Scientist: The surface this antibody Fv covers is mostly helical, with a hydrophobic patch and an arginine beside a run of acidic residues. It belongs to a bacterial DRTGG domain-containing protein.

Target: MKLSHIREILKAEVLVGKEKLDSFVVTGTASDLMSDMLRGPTSGSVLLTGLNNIQVIRTSVISGVTAVVLVRNKKPTEEMISHAAEHDLPLLSTPYTMYSACGRLYREGLRGVEKTQSRAQGTNKG

Starting Fv: VH: QVQLVQSGAEVKKPGASVKVSCKAFGYEFIKYSLHWVRQAPGQGLEWVGWISFGLGLTNYAQKFQGRVTMTRDTSISTAYMELSRLRSDDTAVYYCARESRGIIGLAIWGQGTMVTVSS VL: DIQMTQSPSSVSASVGDRVTIACRASESILLFLNWYQQRPGKAPQLLIYAASRLHSGVPSRFSGSGSGTDFTLTINSLQPEDFATYYCQQAYNTPRTFGGGTKLEIK

A model of the two together, with the target as the first chain:
Amino acid sequence: MKLSHIREILKAEVLVGKEKLDSFVVTGTASDLMSDMLRGPTSGSVLLTGLNNIQVIRTSVISGVTAVVLVRNKKPTEEMISHAAEHDLPLLSTPYTMYSACGRLYREGLRGVEKTQSRAQGTNKG
Amino acid sequence: QVQLVQSGAEVKKPGASVKVSCKAFGYEFIKYSLHWVRQAPGQGLEWVGWISFGLGLTNYAQKFQGRVTMTRDTSISTAYMELSRLRSDDTAVYYCARESRGIIGLAIWGQGTMVTVSS
Amino acid sequence: DIQMTQSPSSVSASVGDRVTIACRASESILLFLNWYQQRPGKAPQLLIYAASRLHSGVPSRFSGSGSGTDFTLTINSLQPEDFATYYCQQAYNTPRTFGGGTKLEIK
């Protein structure tokens, strides 16, 4: 799913990274907990969050997400905008709540970051 | 080649001001922030502040608030740090530094500028 | 401000030794901990960022570990060029405070 399509679905304002809207997003993830943002495979994901602080940007840079979407019309600080721009990290804001934003993306086919359970070919080879 | 080149050593009297320059090469100057870090002789590193070039924001460590001003001249790709009302304990090497993309850490450093404050 | 405490303040070691340097933050910084090497008369150089990620060109004998408040830099098989002062720095919050440094002397 292209980030431009995510913008349309979420009626999002693009605060940073308008030039990267044709980037491809593979999965979605949502969290208000920084330690969870650092766990698991988030490369190629869009992150939805209710957190509105500089640590979200730094965490997102390290985790390698494709873009960050702030929910509930949250407005990032100027420091957040500057830091996101420096690291080429798209930053968007949606009027929707986290649950609604997640549901709208999921309905359009964007799945979560959960690892597909390995369908073990080796179980009961008998 | 990404490089930061700083102005030469300065000797100042207490109460004066000093303005250190940091000229950037090999990258899009206005896209990246610069940090300033100092080191007194025989002492550790101390973060002074940073300037965002895209939005012109500054952020200074509290102990320097009111005495430090960070500016830029984008026409010559140069950042400045001015420290006023100098004291002898401001004697230090002053570094400019920046992060590399995707790294939350100061990967690129200037060579340092020695500022000596003596009465 | 987040205080960074480094220990030891100095260490003497021989070529080939393993050296471990500790850094403690006054509050959780998650994994936003950097390590720098500074040789005498030179600017600092980034070794490790995000607690454990080696910066480009850094030899694999350097490693970092930890999260939260307690972090470690390890140098395996110490080399003569590793004689330097090492600093940790938190990059979680502003001001981006440094530890007091650890001077590594080779005997």

How do the two fit together?

Colleague: All the structures and outcomes here are computed, and none is measured. HC and LC mark the binder's heavy and light chains, each numbered sequentially, and residues without a prefix are the target's. The HC loops mainly cover E78 to D88. The LC meets M34, L38 and Q55, and shares R58 and I62 with HC I104. Each design is compared with the reference, the best so far.

Scientist: What does HC G102Y + LC R53F do?

Colleague: Computed binding goes down sharply. In the reference, HC G102 in CDR-H3 hydrogen-bonds to H87 through its backbone, while LC R53 in CDR-L2 rests on I62 and bonds to its backbone. The edited Fv cannot be placed reliably. Tyrosine may crowd the loop, and phenylalanine cannot make arginine's hydrogen bond, but neither edit can be blamed alone.

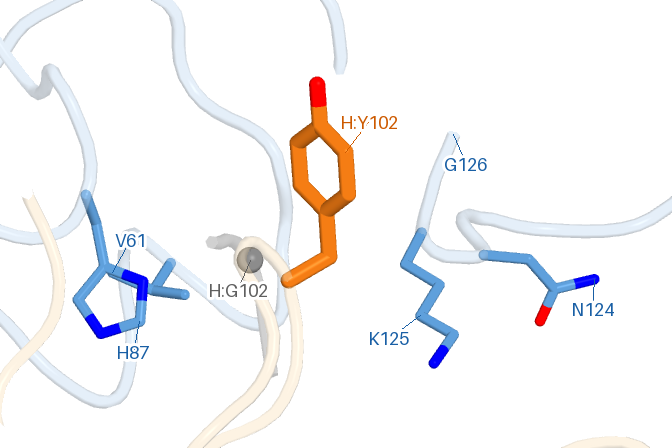
HC G102Y near V61 and H87, with the old residue gray, the new one orange and target residues blue. In every panel, a dashed line is a polar contact in that particular model; a bond that most other predictions lack is treated as absent in the text.

Scientist: And LC F32L, in CDR-L1?

Colleague: The predicted effect is positive, and this becomes the reference. Phenylalanine lies against R58, T59 and I62, whereas leucine keeps only R58 and I62. A smaller hydrophobic side chain may fit this helix more comfortably.

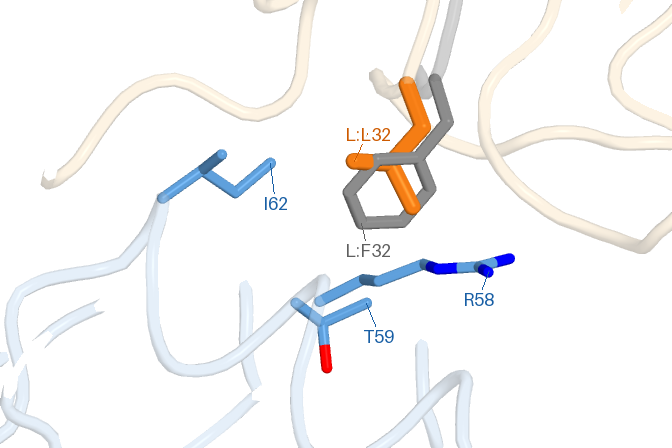
LC F32L with R58, T59 and I62.

Scientist: What about LC Y92L, in CDR-L3?

Colleague: Computed binding goes up, so the edit is carried forward. Leucine keeps the contact with Q55 and the backbone hydrogen bond to R58. The backbone bond to Q55 disappears, as does the salt bridge from HC K31 to D88, so the contacts do not explain the gain.

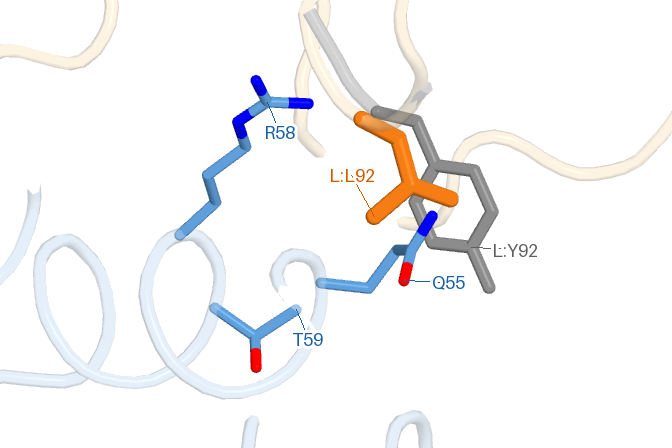
LC Y92L with Q55, R58 and T59.

Scientist: How does LC R96K fare, in the same loop?

Colleague: Its predicted effect is negative, and the reference stands. Both side chains put a positive charge near R58. With lysine, HC S33 also loses its backbone hydrogen bond to E86, which may contribute to the decline.

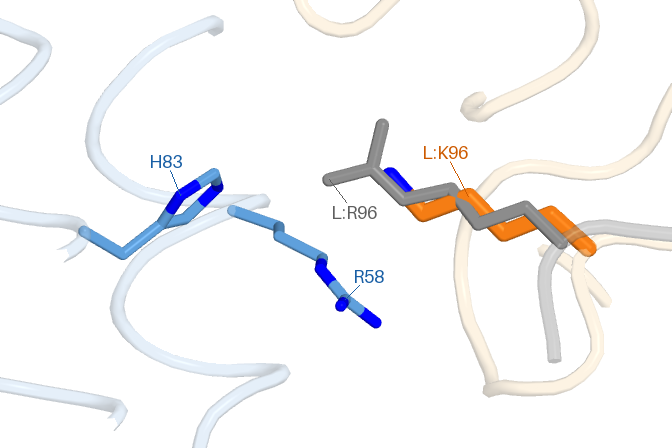
LC R96K with R58 and H83.

Scientist: What happens with HC R101D, in CDR-H3?

Colleague: Computed binding goes far down. The arginine lies against H87 and D88 and forms a salt bridge with D88, while the aspartate design has no dependable binding arrangement. Reversing the charge probably turns attraction into repulsion.

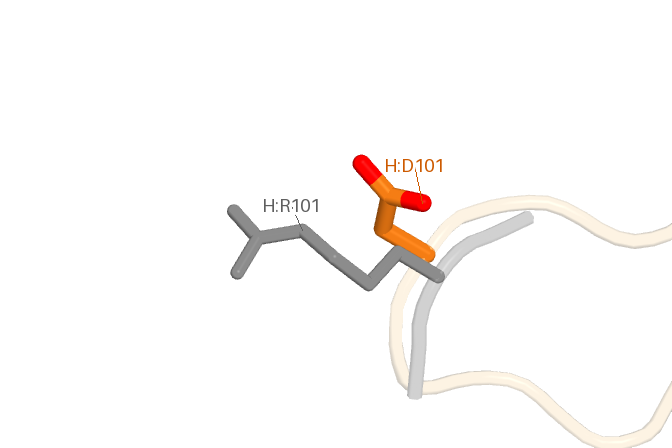
HC R101D, with the old binder laid onto the new pose.

Scientist: And HC L55Y, in CDR-H2?

Colleague: The predicted effect is neutral, so leucine stays. It touches E78 and S82, whereas tyrosine finds no lasting partner. That suggests these contacts contribute little.

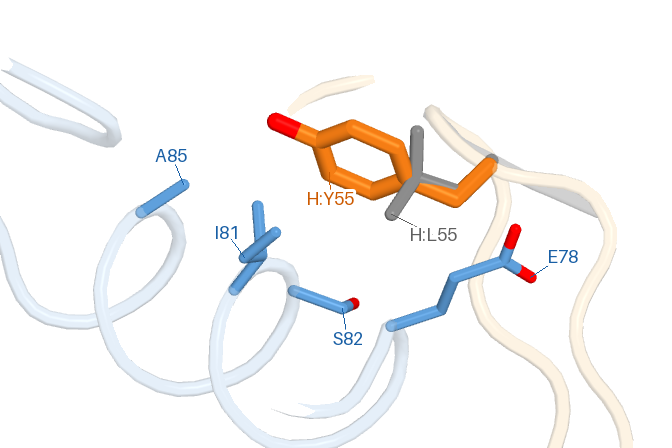
HC L55Y with E78, I81, S82 and A85.

Scientist: What does LC L92W give?

Colleague: Computed binding is about level, and the reference is unchanged. Tryptophan keeps leucine's contacts, reaches M34 and adds a backbone bond to Q55. The HC K31 salt bridge returns, and R58 gains a bond to the LC A91 backbone while losing one to LC T94. Extra contacts need not mean a better design.

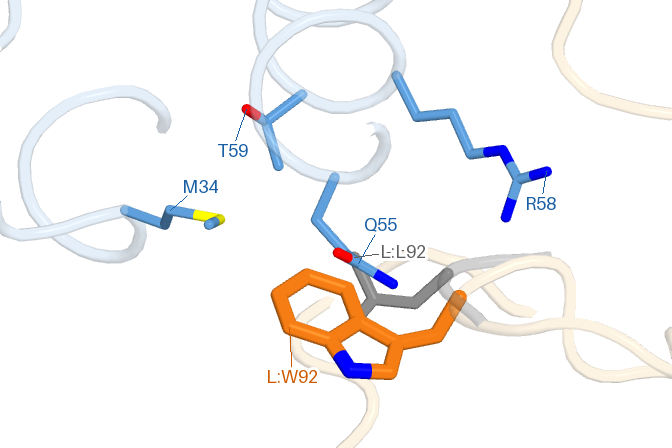
LC L92W with M34, Q55, R58 and T59.

Scientist: How about HC S33R, in CDR-H1?

Colleague: The predicted effect is strongly negative. Serine hydrogen-bonds to E86 through both side chain and backbone, and with arginine the Fv's placement becomes uncertain. Despite the acidic surface, a long cation may fit poorly here, perhaps because R58 is also nearby.

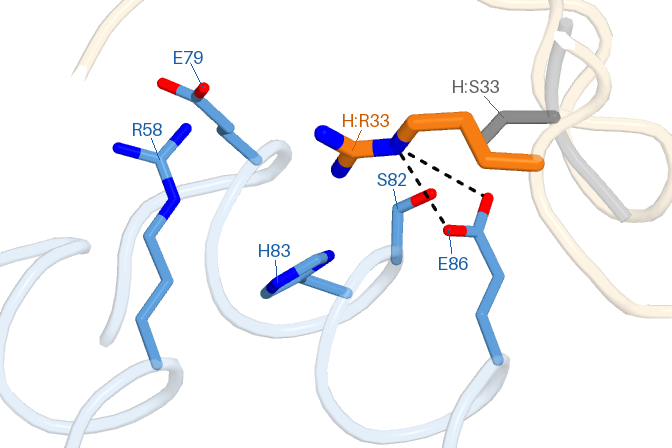
HC S33R with R58, E79, S82, H83 and E86.

Scientist: What comes of HC F53L + LC R96Y?

Colleague: Computed binding goes up, and both edits enter the reference. Neither residue at HC 53, in CDR-H2, touches the target consistently. At LC 96, tyrosine replaces a like charge beside R58 with packing and a hydrogen bond. Elsewhere, HC K31 meets E86 and regains D88, and HC L57 reaches E79, while HC W50 leaves H83 and LC L92 and LC T94 lose their bonds to R58. Relief of repulsion is a plausible reason, but the two edits' effects cannot be separated.

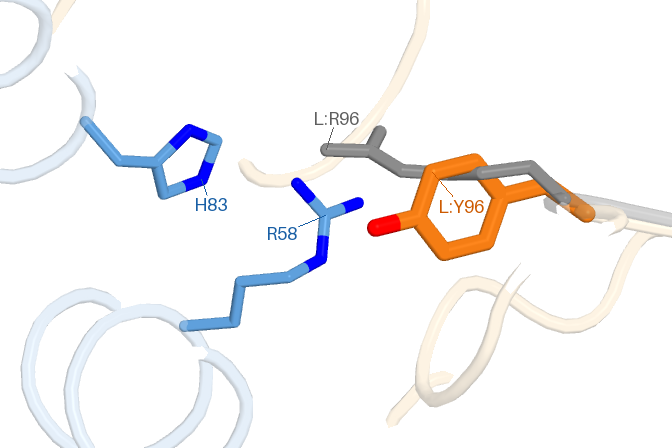
LC R96Y with R58 and H83.

Scientist: And HC S33Y?

Colleague: Computed binding hardly moves, so serine remains. Tyrosine keeps the backbone bond to E86, trades the side-chain bond for one to S82, and lies across S82, H83 and E86, while HC L57 loses E79. Bulk alone therefore seems unlikely to explain arginine's result, although the reference has since changed.

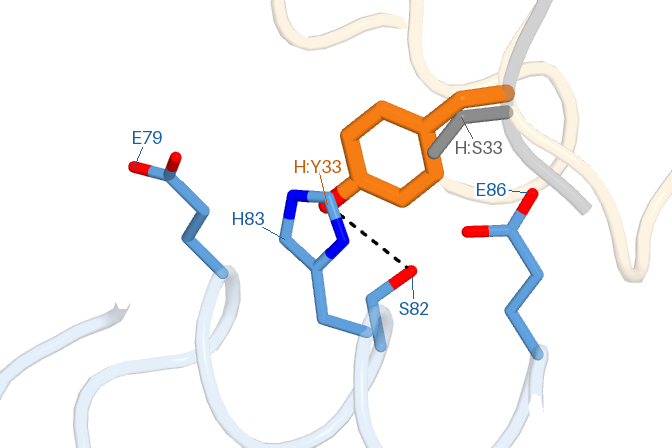
HC S33Y with E79, S82, H83 and E86.

Scientist: What does HC E99H do, in CDR-H3?

Colleague: It has a large negative predicted effect. Glutamate, though close to the like-charged E86, forms a salt bridge with R58 and a hydrogen bond to H87. Histidine bonds to the E86 backbone instead, and the Fv sits differently. The acid probably helps hold the binder in register.

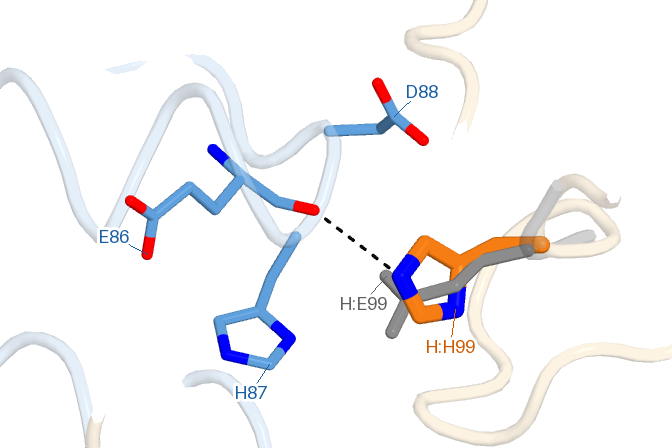
HC E99H with E86, H87 and D88, the old binder laid onto the new pose.

Scientist: How does LC A91Y do, in CDR-L3?

Colleague: Computed binding drops steeply. Tyrosine keeps alanine's backbone bond to R58 and also presses against that residue. However, HC E99 loses its salt bridge to R58, HC S33 a hydrogen bond to E86, and HC L57 its contact with E79. The ring may disturb how the HC sits.

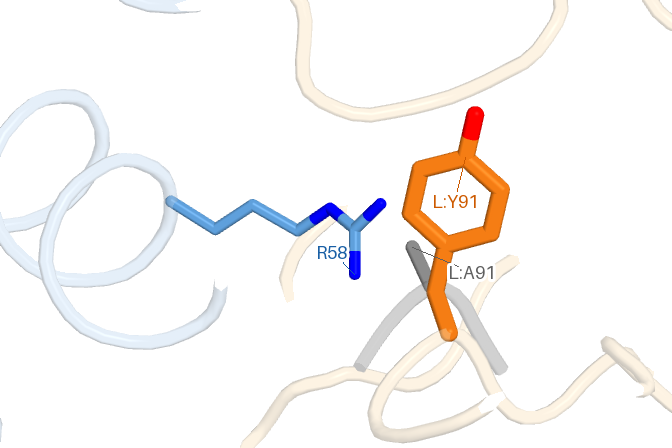
LC A91Y with R58.

Scientist: What about HC S100L, in CDR-H3?

Colleague: The predicted effect is heavily negative. Serine only grazes H87, yet leucine leaves no trustworthy complex. So slight a contact does not explain this, but the loop's shape may depend on a small or polar residue.

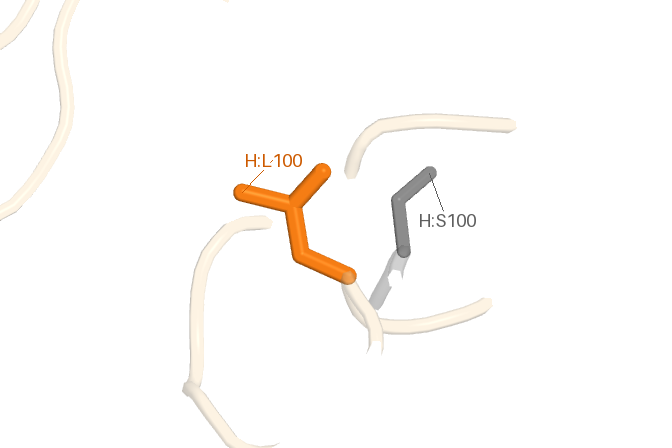
HC S100L, with the old binder superimposed on the new pose.

Scientist: And LC A91E?

Colleague: Computed binding goes down a long way. The backbone bond to R58 persists, but glutamate makes no salt bridge with it. LC L92 gains a backbone bond to Q55, while HC K31, HC L55 and HC L57 come away from E86, E78 and E79, respectively. Since tyrosine also disrupts HC contacts, this position seems to need a small side chain.

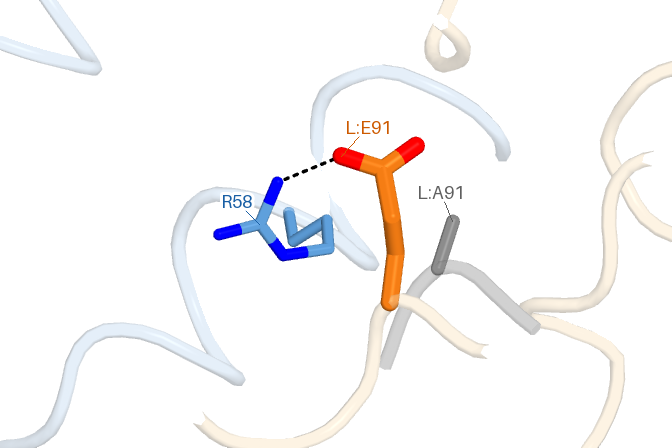
LC A91E with R58.

Scientist: What does HC K31S do, in CDR-H1?

Colleague: Computed binding is essentially unchanged, and lysine is kept. It rests on E86 and pairs with D88, whereas serine merely brushes E86. That salt bridge appears dispensable, perhaps because HC R101 also pairs with D88.

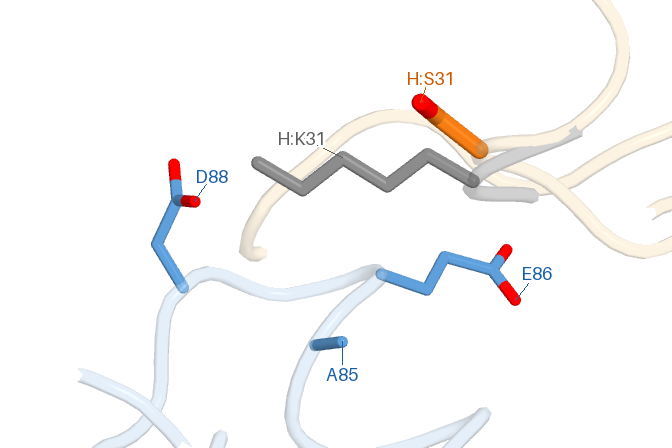
HC K31S with A85, E86 and D88.

Scientist: Which design ranks best overall?

Colleague: The one carrying HC F53L + LC F32L + LC Y92L + LC R96Y. Its computed binding is far above the start's, and its interface is predicted with confidence.

Final Fv: VH: QVQLVQSGAEVKKPGASVKVSCKAFGYEFIKYSLHWVRQAPGQGLEWVGWISLGLGLTNYAQKFQGRVTMTRDTSISTAYMELSRLRSDDTAVYYCARESRGIIGLAIWGQGTMVTVSS VL: DIQMTQSPSSVSASVGDRVTIACRASESILLLLNWYQQRPGKAPQLLIYAASRLHSGVPSRFSGSGSGTDFTLTINSLQPEDFATYYCQQALNTPYTFGGGTKLEIK

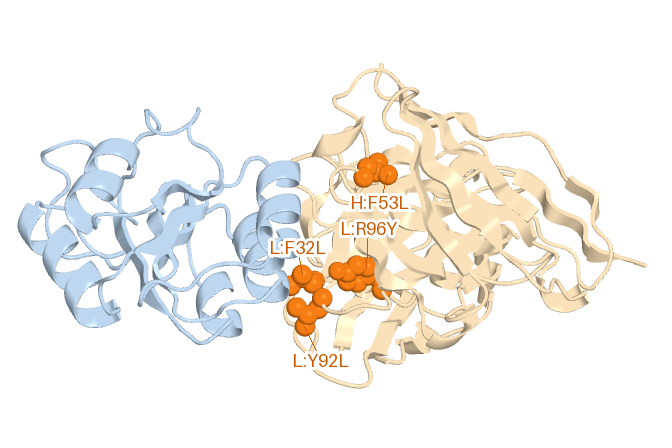
The whole final complex, with the target pale blue, the binder pale orange and side chains that differ from the start as orange spheres.

Scientist: So what does this target want from a binder?

Colleague: The predictions favor matched charges in CDR-H3: an acid at HC 99 for R58 and H87, and arginine at HC 101 for D88. Around R58 and I62 they favor hydrophobic packing, with leucine preferred to phenylalanine at LC 32, alongside the unvaried HC I104. At LC 92, against Q55, leucine or tryptophan serves. The best design also gives R58 a neutral tyrosine at LC 96, though that is seen only together with HC F53L.

HC 33 can meet E86 with serine or tyrosine, and HC 31 and HC 55 each tolerate the replacement tried. The predictions favor keeping LC 91 and HC 100 small, and possibly HC 102 too. They argue against an acid at HC 101, histidine at HC 99, arginine at HC 33 and lysine at LC 96.